# Minibinder mutations against a FAD-binding domain-containing protein

The target is a FAD-binding domain-containing protein from Hyphomicrobiales.

Target sequence: MTLNGNEPSRSRDIIVVGAGIAGLALTRQLVSRNFDVVTLERRNEIVDAGLAINLPGNAIAALNELGLQEQVAAAGTPVLKRQYRTDTDRLLFEIDEERFWGRENLPRCLRRSELATILLEGIPHDTIKRRADVASIFSGDDHVEVKTTDGELLRAKYLIGADGVFSTVREMTLSASTTSRSLLAQSSWRFIAKNPGVHCWTIWMGRQAMVLLIPVGRDDVYCWATVTDDREEPISINSLVQRTEKFPLAPRRVLEEALSDPARIHLSPIDEIDLPRWGRGRTVLIGDAAHATAPVWAQGAALALEDSLVLSDLLVKNEDGSDLAEHFTQLRRSRVRHVKEMTDRTAKVSHLPVALRNLLFPLLGPLSYKNTYGPLKRSFR

Starting binder sequence: DDEEIDRAIEKILEFLRRLSRRSGHRFVRHVIRQIVRALRLIFGPDILDRDSESMKKLRRMIRRYS

The two are predicted to dock like this:
């Protein structure tokens, strides 16, 4: 019956698919610029089951341009230093993040739920439709339509895919389900645990595994870990434990805590997306849906936030009929390519013989950091 | 930064000179090959083409032990 809300009440300006960081940042921007937006999220709540996020300086710069500097500073834990260590706890090199980025763009780590809450402030609650899983997409000359799995039909001028590395929008509109395994490793383990005495961003790099711990809040660390040797074995937590058995006590204690409650562990593939264009017709992809890469430089959120600001600006200037996807791709391609290239180089370096890596990183590690992050200090728009 | 790259190369050269006083020719050649591989992975395949005094010295050392 047409009166019970099963049919679209109006054609909207924009449908956004996904309420992760990319989707929330874009929705926030579009609402503030008076677009009629609906954002579809398949889950009931924006869940972050014990995850955190490391925000490097260009992510902080993007959040500052979103007007969120004070909220992020209040919620986030400063990342003042990075320490790169061997699996025997010998310091290879240290980065002074505050000196490199300055106080205004000081990197921070915070719970993903805290960042989501910050981004949600200012979005009217009925803008985001939860439990809204996309079943089909129609793309016409002058509009798009999305049908949800419960039968709701939505119509808009543009569709934005912000639905992550396994994007349904990309699959349905580009006929592209092209993911590739990272050169770094097949999978990552991510979780939050009690802080075992770590005072800064610290990575231990062994022959077969890496474990990163980042303080978050007063009493916790965020852990990211991976197994770097090849790779036809099934990926399991036992693989990580075996390869870290000779690591220092701090990372081992964190892994042991995770084993005692494995439901907290987020195990996911490290998949990458490489597309010549980030959309087609009236559909544009942003964030991981467009250009996911291995997280070694923590650039997923940063690029997603930058994408949302650039695309919002383009949508304000957009004349109906222009090739929005091509224009967006042209503006963002060089910066994304830089991150992908630096990620590939880091992956290859991680597979060098350990003795050589440990010899060279005190000399070359700070330069590698500057080569990666230096260009990202430049304005993204 | 160009100056930082050259400083790092000079430190690598100092290490190699010390190594060559204590090690046989074949071992030093092996270490040099591994260092060249790492430089290419970190800075890209064209790093050895860099026009600097430190890199000229490294290229001479590569030739000496080739």
């Amino acid at each position: 019956m047409t009166l019970n809300g099963n049919e679209p009440s109006r054609s909207r300006d924009i449908i956004v698919v996904g309420a992760g960081i990319a989707g929330l940042a874009l929705t926030r921007q579009l609402v503030s610029r008076n677009f009629d937006v609906v954002t579809l999220e398949r889950r009931n709540e924006i869940v972050d089951a014990g995850l955190a996020i490391n925000l490097p300086g260009n992510a902080i710069a993007a959040l500052n341009e979103l007007g969120l500097q004070e909220q992020v500073a209040a919620a986030g834990t400063p990342v003042l230093k990075r320490q790169y260590r061997t699996d025997t706890d010998r310091l290879l090199f240290e980065i002074d993040e505050e000196r490199f980025w300055g106080r205004e763009n000081l990197p921070r780590c915070l719970r993903r739920s805290e960042l989501a809450t910050i981004l949600l402030e200012g979005i009217p609650h009925d803008t985001i439709k939860r439990r809204a899983d996309v079943a089909s997409i129609f793309s016409g000359d002058d509009h798009v339509e999305v049908k949800t799995t419960d039968g709701e039909l939505l119509r808009a001028k543009y569709l934005i895919g912000a639905d992550g590395v396994f994007s349904t929008v990309r699959e349905m509109t580009l006929s592209a389900s092209t993911t590739s395994r990272s050169l770094l490793a097949q999978s990552s383990w991510r979780f939050i645990a009690k802080n075992p005495g770590v005072h800064c961003w610290t990575i231990w790099m062994g022959r077969q595994a890496m474990v990163l711990l980042i303080p978050v809040g007063r009493d916790d660390v965020y852990c990211w870990a991976t197994v770097t040797d090849d790779r036809e074995e099934p990926i399991s937590i036992n693989s990580l434990v075996q390869r870290t058995e000779k690591f220092p006590l701090a990372p081992r204690r964190v892994l042991e805590e995770a084993l005692s409650d494995p439901a907290r562990i987020h195990l996911s593939p490290i998949d990458e997306i490489d597309l010549p264009r980030w959309g087609r017709g009236r559909t544009v992809l942003i964030g991981d849906a467009a250009h996911a890469t291995a997280p070694v430089w923590a650039q997923g959120a940063a690029l997603a936030l930058e994408d949302s600001l650039v695309l919002s600006d383009l949508l304000v200037k957009n004349e109906d009929g222009s090739d929005l996807a091509e224009h967006f791709t042209q503006l963002r391609r060089s910066r994304v390519r830089h991150v992908k290239e630096m990620t590939d180089r880091t992956a290859k370096v991680s597979h060098l013989p350990v003795a050589l890596r440990n010899l060279l990183f005190p000399l070359l590690g700070p330069l590698s950091y500057k080569n990666t992050y230096g260009p990202l200090k430049r304005s993204f728009r | 930064d160009d100056e930082e790259i050259d400083r790092a190369i000079e430190k690598i050269l100092e290490f190699l000179r010390r190594l060559s006083r204590r090690s046989g020719h074949r071992f030093v050649r092996h270490v040099i090959r591994q260092i060249v591989r790492a430089l290419r992975l970190i800075f890209g395949p064209d790093i050895l083409d860099r026009d600097s005094e430190s890199m000229k010295k490294l290229r001479r050392m590569i030739r000496r032990y080739s």

All structures and binding outcomes here are computed predictions, not experimental measurements.

## I42→V

The design carrying I42→V shows no predicted change from the incumbent, initially the starting binder. In binder helix 2, valine rests against target L364 and S368 just as isoleucine does, so the missing carbon appears dispensable. The mutation is not kept.

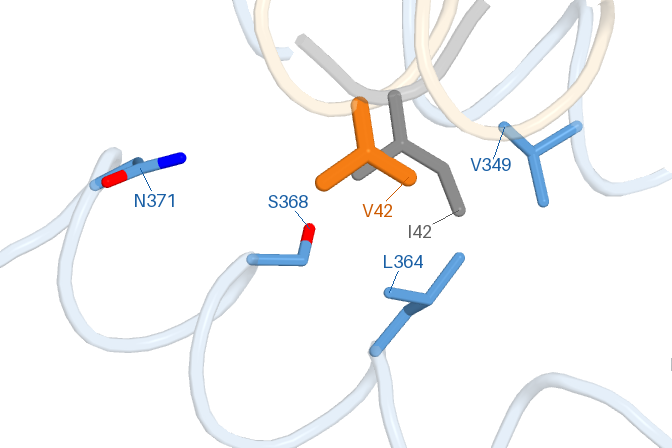
I42→V near target V349, L364, S368 and N371, with the old side chain gray, the new one orange and target residues blue. Each close-up shows one of several predicted models, with close polar atoms joined by dashes; the text goes by what most predictions agree on, which may be fewer bonds.

## A8→Y, Q34→M and I35→K

The predicted affinity conferred by these mutations trails the incumbent's by a wide margin, and the binder cannot be placed reliably. Originally, A8 in helix 1 grazes target L363, L364 and L367, while in helix 2 Q34 meets target L356 and I35 grazes L356 and L360. A bulky ring or a charge may fit poorly among these leucines, but no mutation is isolated.

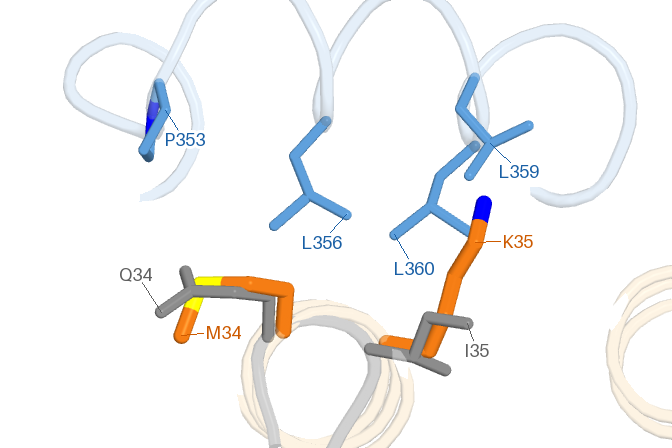
Q34→M and I35→K, laid onto the earlier design's pose, near target P353, L356, L359 and L360.

## E4→W, R37→L, L41→D and I42→S

Modelled binding after these mutations is far worse than the incumbent's, again without a dependable pose. Tryptophan cannot form the salt bridge from binder E4 to target K370, and leucine replaces the arginine beside target L352. Aspartate and serine put polar groups where L41 meets target K348 and V349 and I42 meets target L364 and S368. Losing both an ion pair and nonpolar contact plausibly explains the decline.

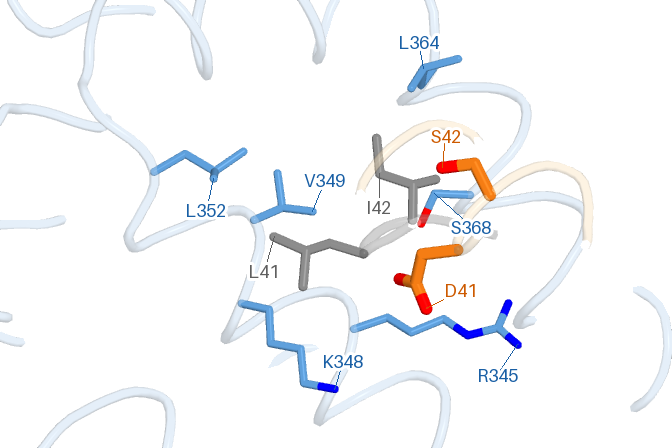
I42→S and L41→D near target R345, K348, V349, L352, L364 and S368.

## I5→E, F43→L and L58→F

Predicted affinity for this variant goes up sharply. Binder position 5 brushes target L367 before and after mutation, and position 58, in helix 3, has no persistent target contact either way. L43 keeps the phenylalanine's contact with target L367 but loses L364. These contacts do not explain the gain. The design becomes the incumbent, with all three mutations.

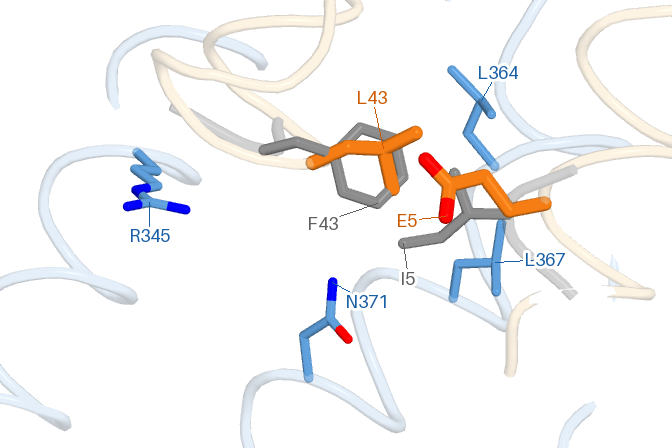
F43→L and I5→E near target R345, L364, L367 and N371.

## F15→W, Q34→W and A38→W

The three tryptophans give a predicted regression from the incumbent. Binder W15 keeps target L359, and W34 adds target L352 and P353 to L356. Where A38 only skims the surface, W38 spreads across target V349, L352, L356, R357, L360, F361 and L364. Binder I35 also engages target L360. Broader contact does not help here, perhaps because the rings crowd the interface. The design is dropped.

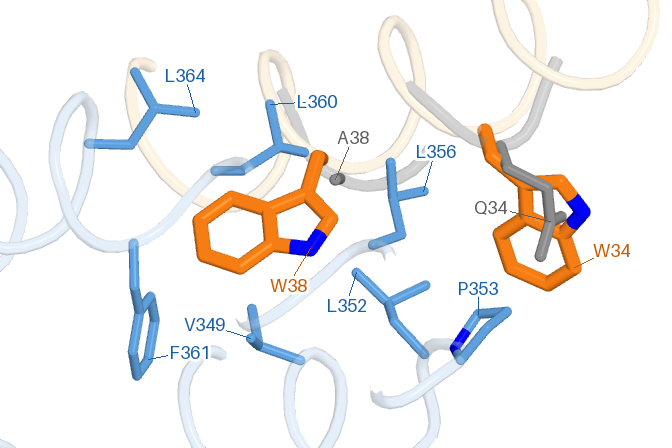
A38→W and Q34→W near target V349, L352, P353, L356, L360, F361 and L364.

## E5→A, K11→Y and I42→L

The computed affinity of this combination trails the incumbent's. In binder helix 1, A5 still grazes target L367, and Y11 takes over the lysine's contact with target L363. L42 retains target V349 and L364 but trades S368 for F361, while binder L43 regains L364. Leucine's different branching may suit position 42 less well, although either other mutation could be responsible.

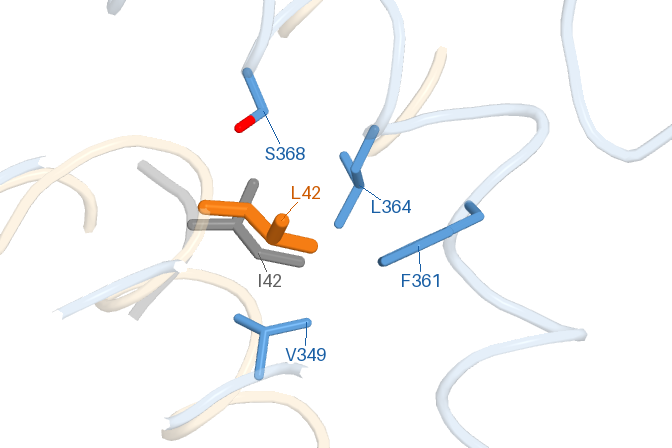
I42→L near target V349, F361, L364 and S368.

## F15→H, I35→V, R37→M and I42→V

Binding after these mutations is predicted to be better than the incumbent's. Binder H15 keeps target L359, and V35 remains marginal at target L356. M37 sits against target L352, which the incumbent's arginine only brushes. V42 keeps target L364 and S368, exchanges V349 for L367, and forms a backbone hydrogen bond to target N371. Binder I12 also gains target L364, and L41 gains target R345.

Flexible, nonpolar methionine is a plausible contributor beside a leucine, particularly as I42→V alone is neutral in the starting binder. All four mutations enter the new incumbent.

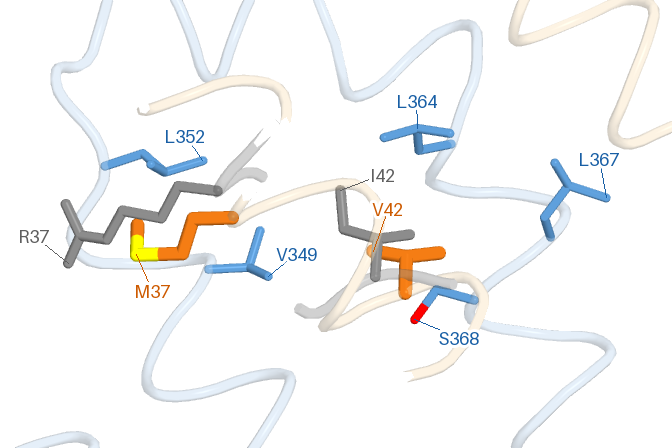
I42→V and R37→M near target V349, L352, L364, L367 and S368.

## H30→R, Y65→F and S66→D

Predicted affinity for this variant stays about the same. The binder positions lie in helix 2, helix 3 and the terminal loop, and none holds a lasting target contact before or after, which probably explains the tolerance. The incumbent stands.

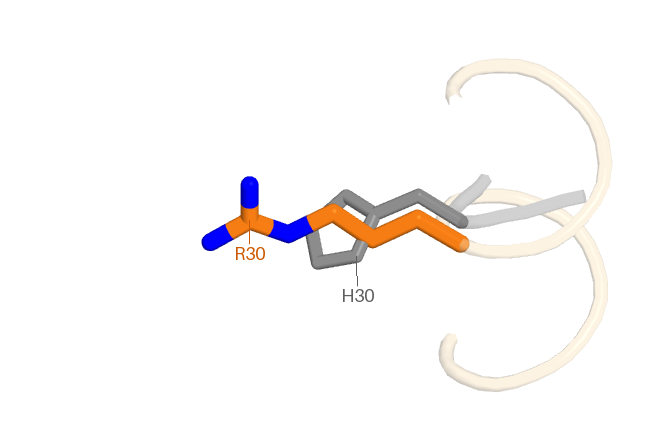
H30→R, with no target residue close enough to be drawn.

## M37→S

This single mutation is a large predicted regression from the incumbent. Serine loses the methionine's contact with target L352, and binder V42 lets go of target L367. Position 37 appears to need a side chain long enough to cover L352, which short, polar serine cannot do.

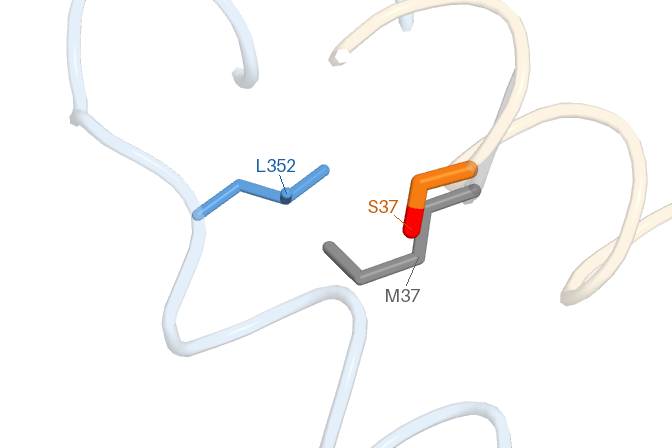
M37→S near target L352.

## E4→N, E5→R, I12→L and L41→K

The affinity expected from these mutations falls far below the incumbent's, and no credible pose emerges. Binder E4 and E5 both meet target L367 in the incumbent, with E4 also pairing with K370, and I12 meets target L360 and L364. The mutations remove both acids, reshape position 12 and put a positive charge at 41, beside target R345 and K348. Repulsion from this basic surface is a possible cause.

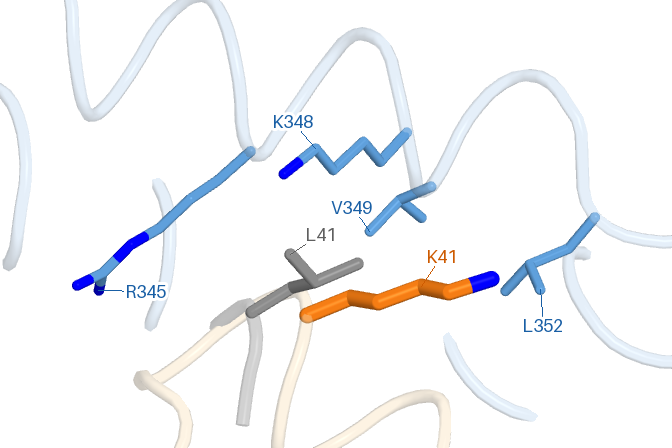
L41→K near target R345, K348, V349 and L352.

## E4→Q, K11→I, H15→I and P45→Q

Predicted binding of this design is much worse than the incumbent's. Binder Q4 keeps target L367 but lacks the salt bridge to K370. I11 and I15 retain target L363 and L359 respectively, while Q45, in a loop, loses the proline's faint contact with target R345. Binder I12 trades target L364 for L363, A8 loses L363, and M37 loses L352. The missing ion pair and loosened packing may both contribute.

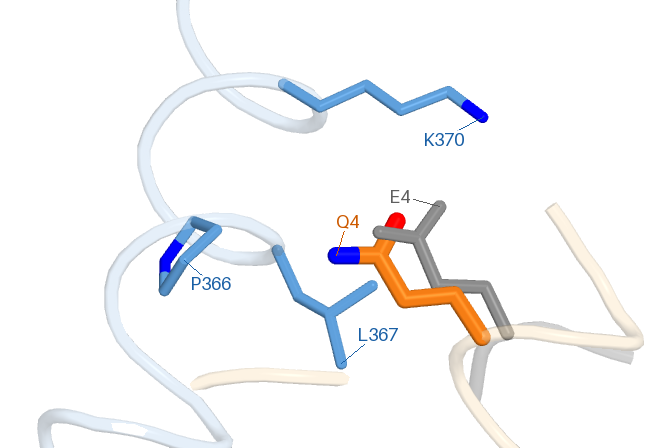
E4→Q near target P366, L367 and K370.

## I12→F, L41→Q and P45→Q

Predicted affinity for this variant goes down steeply, and the pose shifts. Binder F12 meets target L359 and L363 instead of L360 and L364. Q41 only skims target R345 and K348, losing V349, and Q45 leaves R345. Binder D2 and E5 replace E4 in pairing with target K370, E4 loses L367, and I9 replaces K11 at L363. The larger ring at 12 may displace helix 1, though its effect is not isolated.

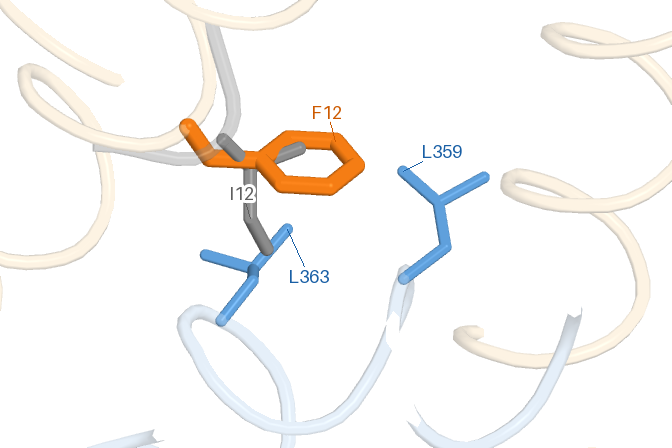
I12→F near target L359 and L363, with the old binder laid onto the new pose.

## E5→I, K11→G and L41→I

In the model, these mutations amount to a large regression from the incumbent. Binder I5 keeps target L367, and I41 keeps target R345, K348 and V349 while adding a backbone hydrogen bond to R345. G11, however, hardly reaches target L363, and binder M37 and V42 lose target L352 and L367 respectively. Glycine removes the lysine's long carbon chain and may destabilize helix 1, making it a plausible suspect.

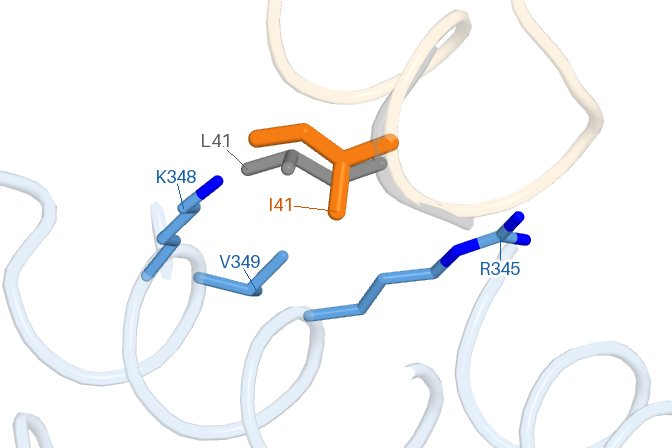
L41→I near target R345, K348 and V349.

## E4→Y

The modelled affinity conferred by E4→Y trails the incumbent's. Tyrosine hydrogen-bonds to the backbone of target P362 and L363 and lies against L363, P366 and L367, but gives up the K370 salt bridge. Binder I12 gains target L363, while E5 loses L367 and M37 loses L352. The new interactions apparently fail to repay the losses, consistent with a preference for an acid here.

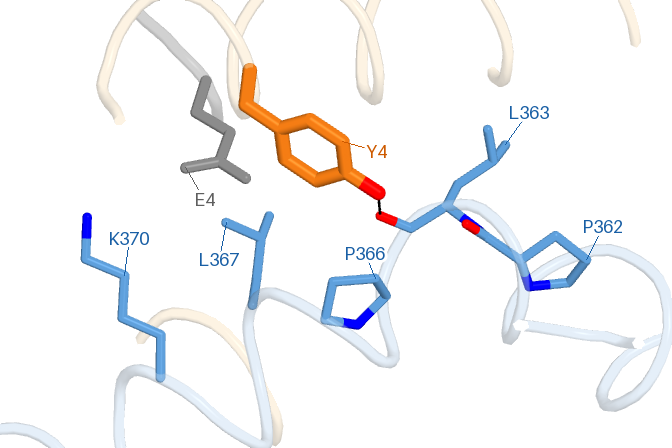
E4→Y near target P362, L363, P366, L367 and K370.

## L41→Q

Predicted binding after L41→Q is better than the incumbent's. Glutamine retains the leucine's contacts with target R345, K348 and V349, and binder V35 gains target L360. A neutral amide may suit this partly charged edge while the side chain's carbons preserve packing. The decline of the earlier design containing Q41 therefore probably stems from I12→F, P45→Q or the combination. The mutation is kept.

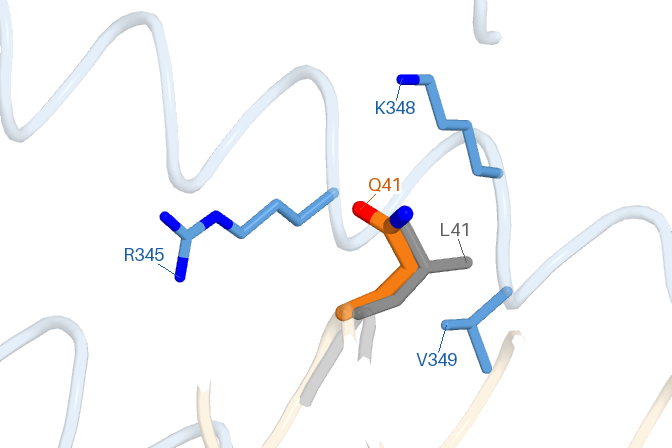
L41→Q near target R345, K348 and V349.

## Final design and the target's preferences

The best design carries I5→E, F15→H, I35→V, R37→M, L41→Q, I42→V, F43→L and L58→F. It has a confidently modelled interface and is predicted to bind far better than the starting binder.

Final binder sequence: DDEEEDRAIEKILEHLRRLSRRSGHRFVRHVIRQVVMALRQVLGPDILDRDSESMKKFRRMIRRYS

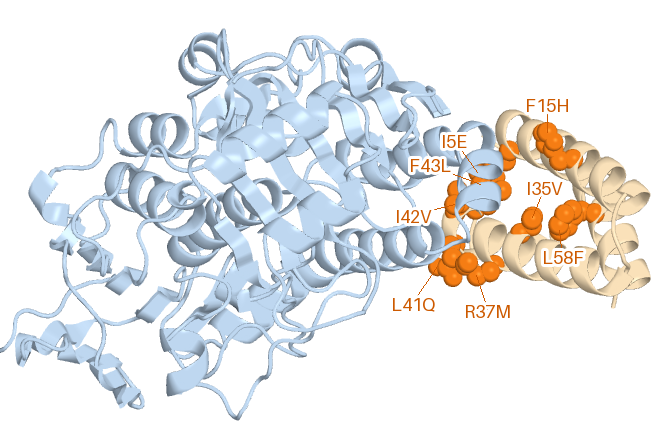
The final complex, with the target pale blue, the binder pale orange and side chains that differ from the start as orange spheres.

The predictions favor modest nonpolar side chains against the target's leucine-rich helical surface. Binder A8, I12, V35, L39, V42 and L43 cover target L356, L360, L363, L364 and L367, supported by K11 at target L363, H15 at L359 and Q34 at L352, P353 and L356. Single mutations give the clearest guidance: an acid at binder position 4 for target K370, a long side chain such as methionine at 37 for target L352, and neutral glutamine at 41 beside target R345 and K348.

The predictions disfavor serine at binder position 37 and tyrosine at 4. Less certainly, because the mutations occur in groups, they argue against large rings at 8, 12, 34 and 38, glycine at 11, charges at 35 and 41, serine or leucine at 42, and glutamine at 45.